Student: The target is a HEPN domain-containing protein from Cytophagales.

Target sequence: MEELLKTRLEKADELLSKAENELYKPEEDVVPYSVCQNAYRAVINYLGSYLTKHGEEFKEATPIKDLLTACRNIDPNFNELHLAPMYHPIQSEDVWMNMDTANSFVAMAKRTKNMIMASH

Starting nanobody, numbered sequentially: QVQLVESGGGLVQAGGSLRLSCAASGSTSILNIMGWYRQAPGKQRELVAAIMSFGAPGYGDFVKGRFTISRGNAKNTVYLQMNSLSVEDTAVYYCAAILVLSDRGYLLYWGQGTQVTVSS

This is the structural model for those sequences.
Amino acid sequence: MEELLKTRLEKADELLSKAENELYKPEEDVVPYSVCQNAYRAVINYLGSYLTKHGEEFKEATPIKDLLTACRNIDPNFNELHLAPMYHPIQSEDVWMNMDTANSFVAMAKRTKNMIMASH
Amino acid sequence: QVQLVESGGGLVQAGGSLRLSCAASGSTSILNIMGWYRQAPGKQRELVAAIMSFGAPGYGDFVKGRFTISRGNAKNTVYLQMNSLSVEDTAVYYCAAILVLSDRGYLLYWGQGTQVTVSS
């Protein structure tokens, strides 16, 4: 499982980097959906690496809300991590298609990374 | 030019199950988001479930684990497994799909709707 843990964490870092690199482009060249998708997938892999580290199993299609709940059951500090905007990919009038959402999703992925690193 | 064709609706007794299918034709690209909305008489259309091309699902709060969305092998087919149906689930169910454009736009496609009627 150590190799699977490294692979998930490395994939999460790669996805976050891709989201940030896209966001750093001139604003007119940014595709907000791509930023949001990469940030979302980074969060899934960060939470997944934490759960794998603690011997928890989860399915690939597990919703982010359920992944976060599982993390909170292990360490209540995850109650300070707020990912609600990621729970409903097309619930809002915007379909992950605006710069405010893109910036917010990258911030959420960074906070998730920091939480994972601090919680051991 | 993209057409969404629903199937699987009908009449079912309370507590029963139905499986809805939606196939997209006329698209050469994988549709970024596919999902289901429903509308009961006198009510606003509401999100039932949506799933991204990479398999991340999201559900409306009223689903409460009773429904499962999935994408088919071709990725432009989506399914909704509906279990533990109640009279409150009676509605027209619409397939919807989103194709994200590189120019920060998107195209939204709707199916014709399929009636689901749950009898007591």

None of these binders has been made or tested; all structures and outcomes are predictions.

Say we mutate the binder's phenylalanine 54 to tryptophan, proline 57 to arginine and glycine 58 to tyrosine. Gain, loss, or no real change in binding?

Tutor: A large predicted loss. In the binder's CDR2 loop, Phe54 rests against target Gln37, Tyr40 and Arg41, Pro57 meets target Ala61 and Pro63, and Gly58 grazes target Tyr87 and Pro89. This candidate cannot be placed reliably. Three larger side chains may crowd the interface, but none can be blamed individually.

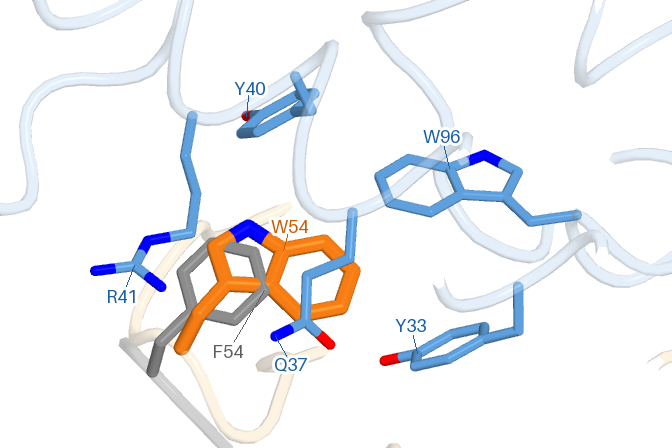
Phenylalanine 54 to tryptophan, overlaid on the baseline pose, with the old side chain gray, the new one orange, and target residues including Gln37, Tyr40 and Arg41 blue. These views use one predicted model apiece and draw its polar contacts as dashes; the discussion ignores those that don't recur across predictions.

Student: How does proline 57 to isoleucine alone compare with the baseline?

Tutor: It probably underperforms. Proline's contacts with target Ala61 and Pro63 disappear, and isoleucine finds no lasting partner. Binder Met52 also loses target Tyr33. Binder Phe54 and Ile98 pick up target Trp96 and Met97, respectively, apparently too little to compensate.

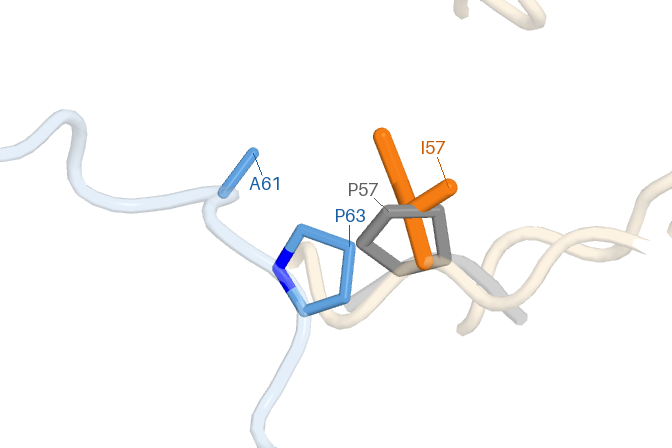
Proline 57 to isoleucine, beside target Ala61 and Pro63.

Student: Should I expect isoleucine 33 to leucine, in CDR1, to boost binding?

Tutor: No, expect a steep decline. The isoleucine lies against target Tyr33 and Ile90, while the leucine candidate has no dependable binding position. The two residues are similar in size and hydrophobicity, so where the side chain branches seems to matter in this setting.

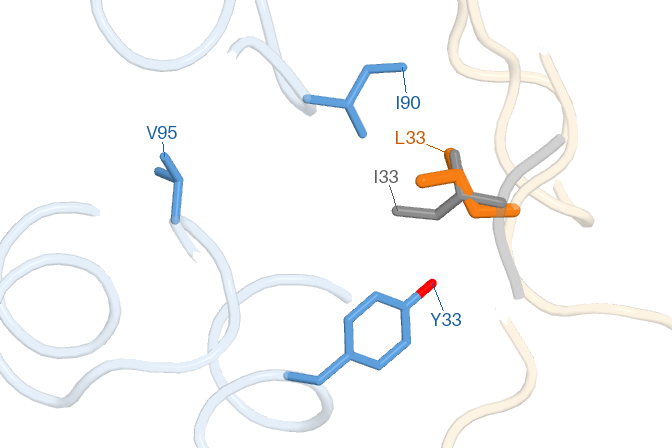
Isoleucine 33 to leucine, near target Tyr33, Ile90 and Val95.

Student: What is your verdict on alanine 50 to valine: a help, a hindrance, or neither?

Tutor: Neither, really, as modelled. This CDR2 alanine touches target Ile90. Valine keeps that contact and reaches target Pro89, while binder Arg104 adds packing against target Val30. The nonpolar patch seems to accept a little more bulk without rewarding it, so the starting design remains the baseline.

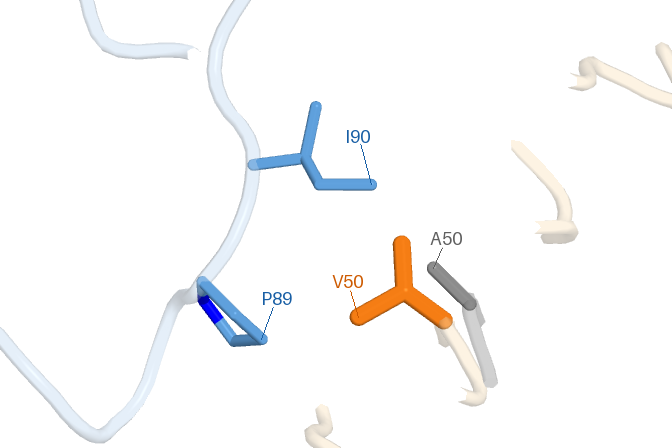
Alanine 50 to valine, beside target Pro89 and Ile90.

Student: I need a binder at least as good as the baseline. Does a candidate with asparagine 32 to histidine, isoleucine 33 to leucine and tyrosine 106 to phenylalanine clear that bar?

Tutor: No, it is predicted to fall far short. Both original CDR1 residues contact target Tyr33, and Tyr106 in CDR3 leans on target Met97. No trustworthy arrangement emerges after mutation. The leucine is damaging alone on this baseline and could account for the drop, leaving the other mutations' effects unknown.

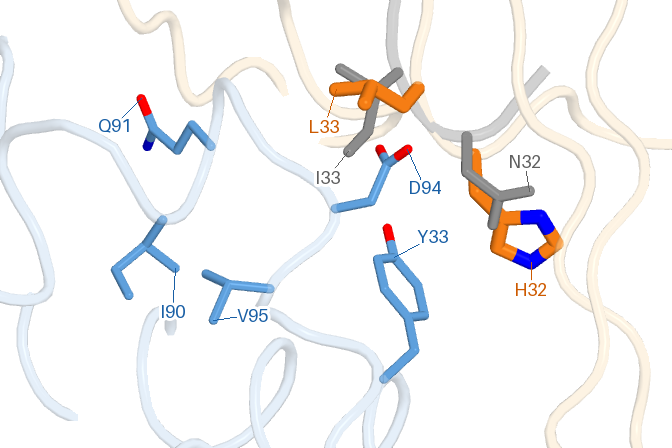
Isoleucine 33 to leucine and asparagine 32 to histidine, near target Tyr33, Ile90 and Gln91.

Student: True or false: phenylalanine 54 to tyrosine would cost the binder some binding.

Tutor: True, a heavy loss is predicted, and the binding geometry becomes uncertain. Tyrosine adds only a hydroxyl to the ring that sits against target Gln37, Tyr40 and Arg41. That helical surface may lack either room for it or a hydrogen-bond partner to repay its removal from water.

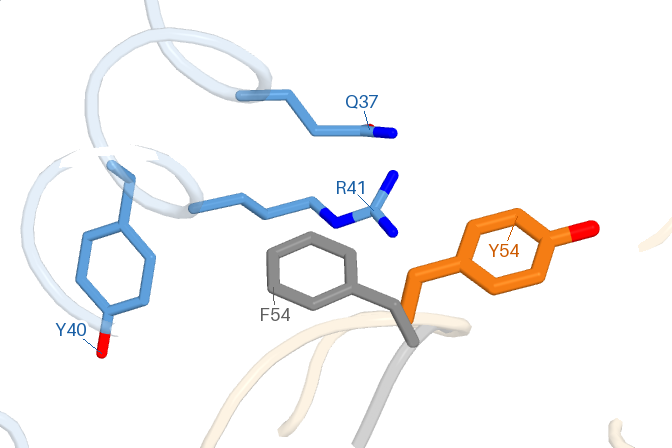
Phenylalanine 54 to tyrosine, overlaid on the baseline pose beside target Gln37, Tyr40 and Arg41.

Student: Suppose we combine asparagine 32 to phenylalanine, methionine 52 to tyrosine and alanine 56 to methionine. Gain, loss, or no real change?

Tutor: A large loss in predicted binding. Binder Asn32 normally meets target Tyr33, Met52 fits among target Tyr33, Pro89 and Trp96, and Ala56 touches target Tyr40. All three grow, and a flexible methionine becomes a rigid ring. Crowding is plausible, but without a reliable complex the cause stays open.

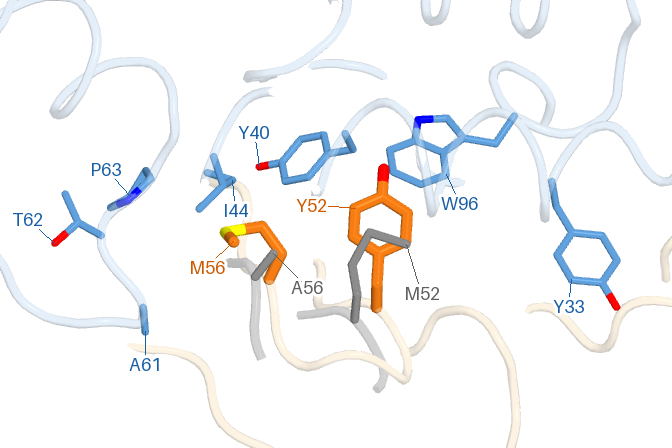
Methionine 52 to tyrosine and alanine 56 to methionine, with target residues including Tyr33, Tyr40 and Trp96.

Student: Evaluate glycine 58 to phenylalanine, glycine 105 to lysine and tyrosine 106 to leucine together against the baseline.

Tutor: This candidate probably outperforms it, and becomes the new baseline. Where glycine only brushes the surface, binder Phe58 packs against target Tyr40, Tyr87 and Pro89, whose rings are natural partners for an aromatic side chain. In CDR3, Lys105 just reaches target Met97, where glycine has no regular partner, and position 106 trades target Met97 for Val95. Binder Met52 loses target Pro89, and binder Arg104 loses target Met99. The new ring is an appealing explanation, but the mutations arrive together and share the credit.

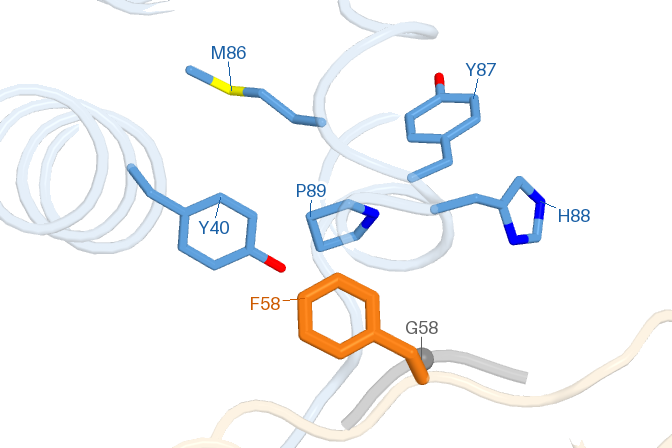
Glycine 58 to phenylalanine, among target residues including Tyr40, Tyr87 and Pro89.

Student: From there, should I expect a boost from phenylalanine 54 to tyrosine, glycine 55 to leucine and lysine 105 to arginine?

Tutor: No, expect a sharp decline. Binder Gly55 and Lys105 only skim target Ala61 and Met97, respectively, whereas Phe54 sits firmly on the target helix. The new contacts cannot be assigned with confidence. Tyrosine is a suspect, given its earlier effect alone, though the others may contribute.

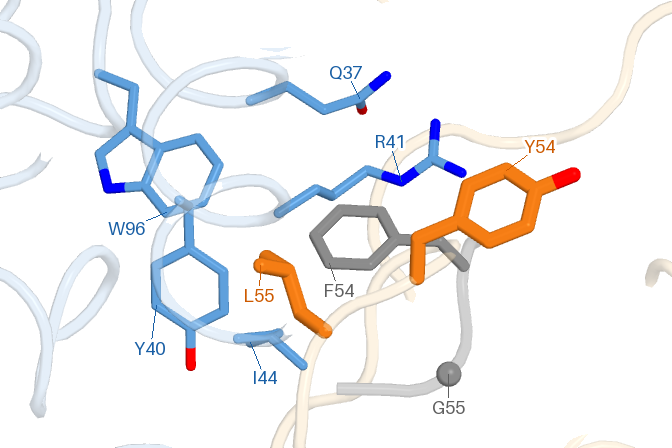
Phenylalanine 54 to tyrosine and glycine 55 to leucine, overlaid on the baseline pose near target Gln37, Tyr40 and Arg41.

Student: Would you call serine 53 to alanine a help, a hindrance, or neither?

Tutor: A predicted hindrance. This CDR2 serine lightly touches target Gln37, and alanine loses that touch, although the binder's framework Tyr37 gains a hydrogen bond to the backbone of target Ile90. The contacts hardly explain the decline; perhaps the serine hydroxyl helps shape its own loop.

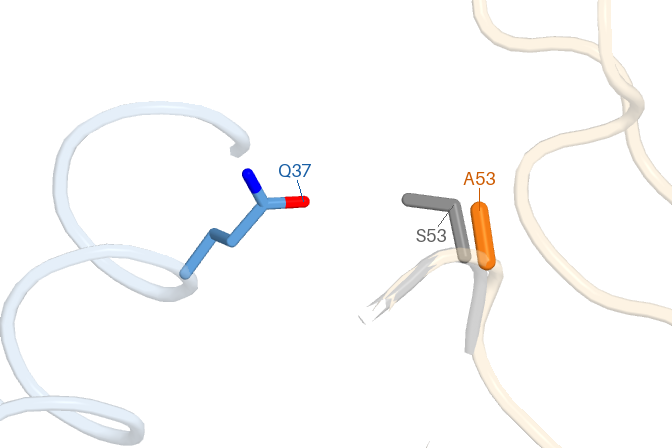
Serine 53 to alanine, beside target Gln37.

Student: Is a candidate with alanine 50 to proline at least as good as the baseline?

Tutor: No, it falls far short in the predictions. Alanine sits against target Ile90, but with proline no convincing complex forms. Since valine is tolerated in the starting design, size is an unlikely cause. Proline restricts the backbone and removes its amide hydrogen, which may distort the strand leading into the loop.

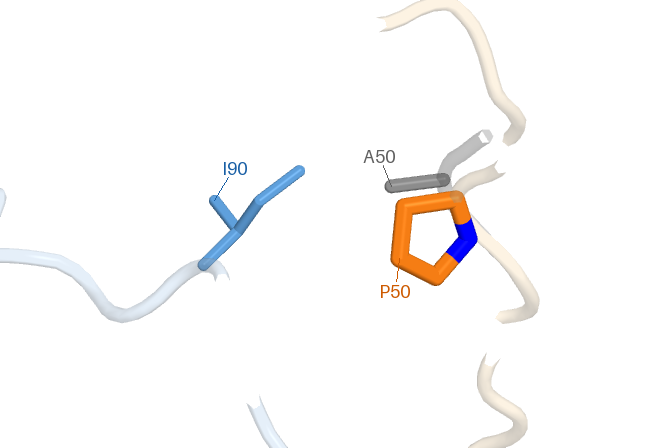
Alanine 50 to proline, beside target Ile90.

Student: True or false: phenylalanine 54 to valine would cost some binding.

Tutor: True, the expected loss is large, with no clear docking position left. Valine is hydrophobic too, but probably too short to cover target Gln37, Tyr40 and Arg41 as the flat ring does. Taken with tyrosine's result, this suggests that the site needs both the ring's shape and its nonpolar tip.

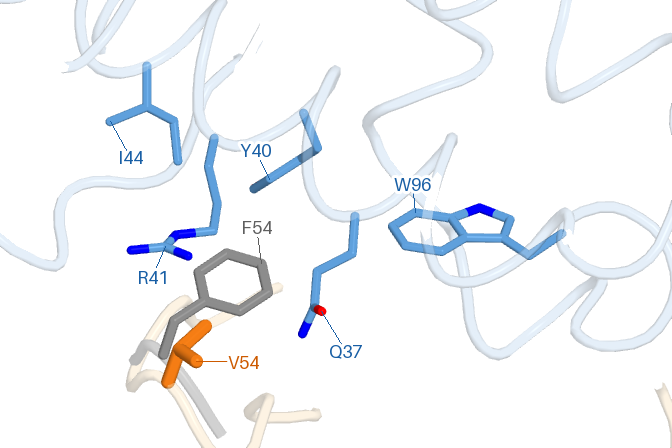
Phenylalanine 54 to valine, with target residues including Gln37, Tyr40 and Arg41.

Student: Say we introduce alanine 56 to isoleucine, serine 102 to arginine and arginine 104 to histidine. Gain, loss, or no real change?

Tutor: A large computed loss. Binder Ala56 contacts target Tyr40, and Ser102 in CDR3 grazes target Val31. Binder Arg104 hydrogen-bonds to the backbone of target Glu27 and Val30 and lies against target Pro32. Histidine may be too short to keep those bonds, and the other replacements add bulk, but the candidate's placement is too uncertain to separate these effects.

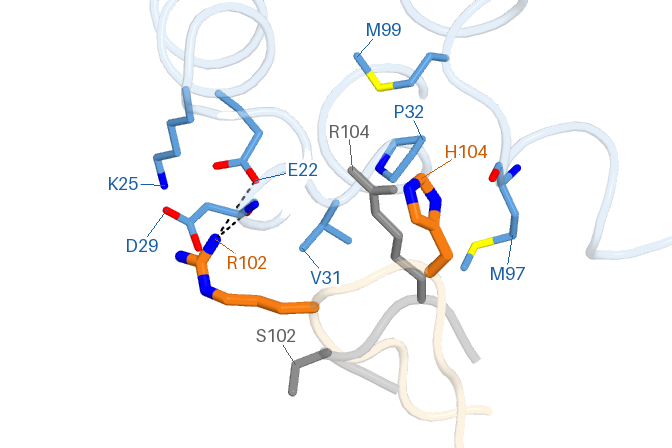
Arginine 104 to histidine and serine 102 to arginine, near target Asp29, Val31 and Pro32.

Student: How does isoleucine 33 to leucine fare on the current baseline?

Tutor: It probably outperforms the baseline, and is carried forward. Here the isoleucine packs only against target Ile90, while leucine spans both Pro89 and Ile90 on that nonpolar loop. Binder Pro57, Tyr59 and Ile98 also gain contacts with target Thr62, Pro63 and Ile90, respectively. The same mutation is very harmful in the starting design, so the changes at binder positions 58, 105 and 106 may seat the nanobody in a way that suits leucine.

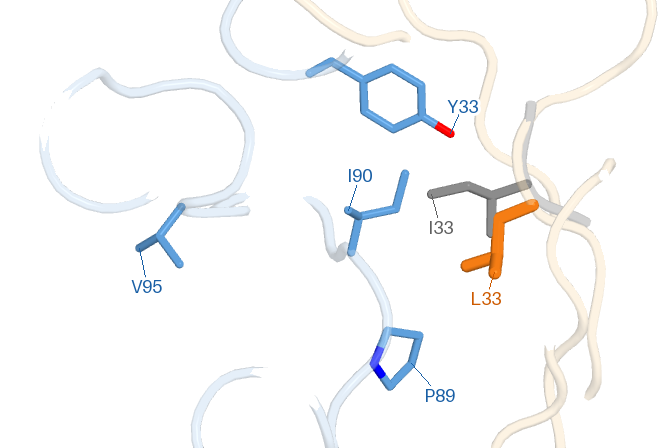
Isoleucine 33 to leucine, near target Tyr33, Pro89, Ile90 and Val95.

Student: Should I expect tyrosine 59 to phenylalanine to boost binding?

Tutor: No, expect little change. Either ring at this CDR2 position rests on target Pro63, suggesting that the hydroxyl contributes little. The baseline keeps its tyrosine.

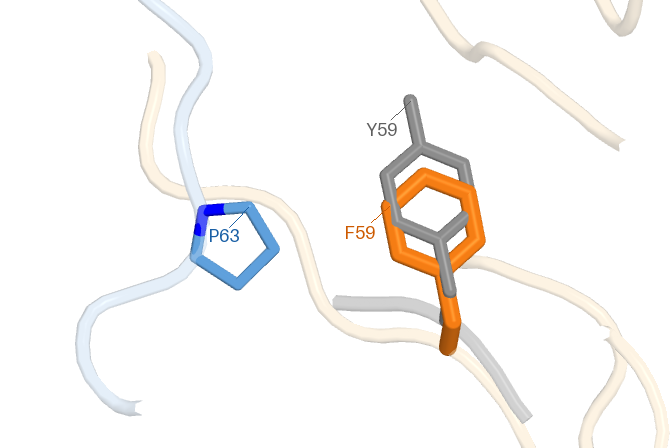
Tyrosine 59 to phenylalanine, beside target Pro63.

Student: And your verdict on proline 57 to isoleucine in this baseline: help, hindrance, or neither?

Tutor: A help, by prediction, and it is kept. Proline contacts target Ala61, Thr62 and Pro63, while isoleucine retains only Ala61, and binder Asn32 loses target Tyr33. However, binder Met52 regains target Pro89 and binder Phe54 adds target Trp96. Releasing proline's constraint may let CDR2 settle better. Yet the Trp96 contact also appears when this mutation hurts the starting design, so the benefit seems to depend on the mutations adopted since.

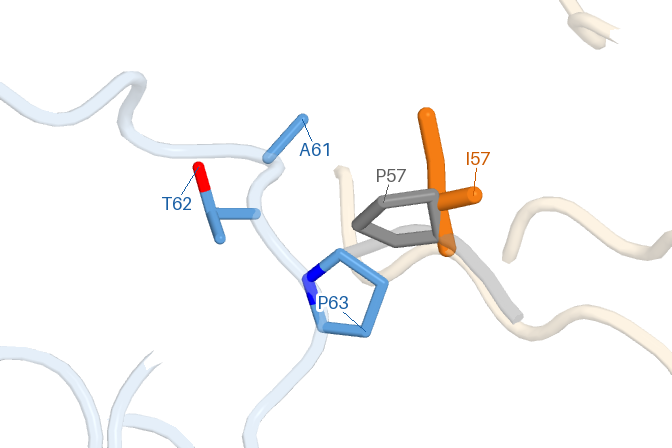
Proline 57 to isoleucine, beside target Ala61, Thr62 and Pro63.

Student: Which design comes out best overall?

Tutor: The one combining isoleucine 33 to leucine, proline 57 to isoleucine, glycine 58 to phenylalanine, glycine 105 to lysine and tyrosine 106 to leucine. It is predicted to bind far better than the start, with a confidently modelled interface.

Final sequence: QVQLVESGGGLVQAGGSLRLSCAASGSTSILNLMGWYRQAPGKQRELVAAIMSFGAIFYGDFVKGRFTISRGNAKNTVYLQMNSLSVEDTAVYYCAAILVLSDRKLLLYWGQGTQVTVSS

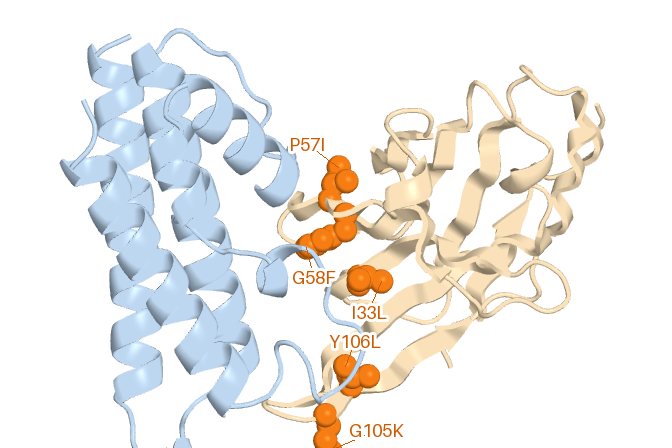
The whole final complex, with the target pale blue, the binder pale orange and side chains that differ from the start as orange spheres.

Student: So what does this target want from a binder?

Tutor: The predictions favor a closely fitted hydrophobic face centered on CDR2. Binder Phe54 covers target Gln37, Tyr40, Arg41 and Trp96, and a second ring, Phe58, meets target Tyr40 and the stretch from Tyr87 to Pro89. Flexible binder Met52 bridges target Tyr33, Trp96 and the Pro89–Ile90 patch, which also takes aliphatic side chains from binder Leu33, Leu47, Ala50, Ile98 and Leu106. Binder Ile57 and a ring at 59 cover target Ala61 and Pro63.

Polar contacts complete the modelled fit. Binder Arg104 hydrogen-bonds to the backbone of target Glu27, the backbone of binder Leu106 bonds to target Glu93, and binder Asp61 forms a salt bridge with target Lys65.

On the binder, the predictions argue against tyrosine or valine at 54, proline at 50 and alanine at 53, and suggest caution about enlarging several contact residues at once. They favor Leu33 and Ile57 only with the earlier adopted mutations in place, so a rejected mutation can deserve another look once its surroundings change.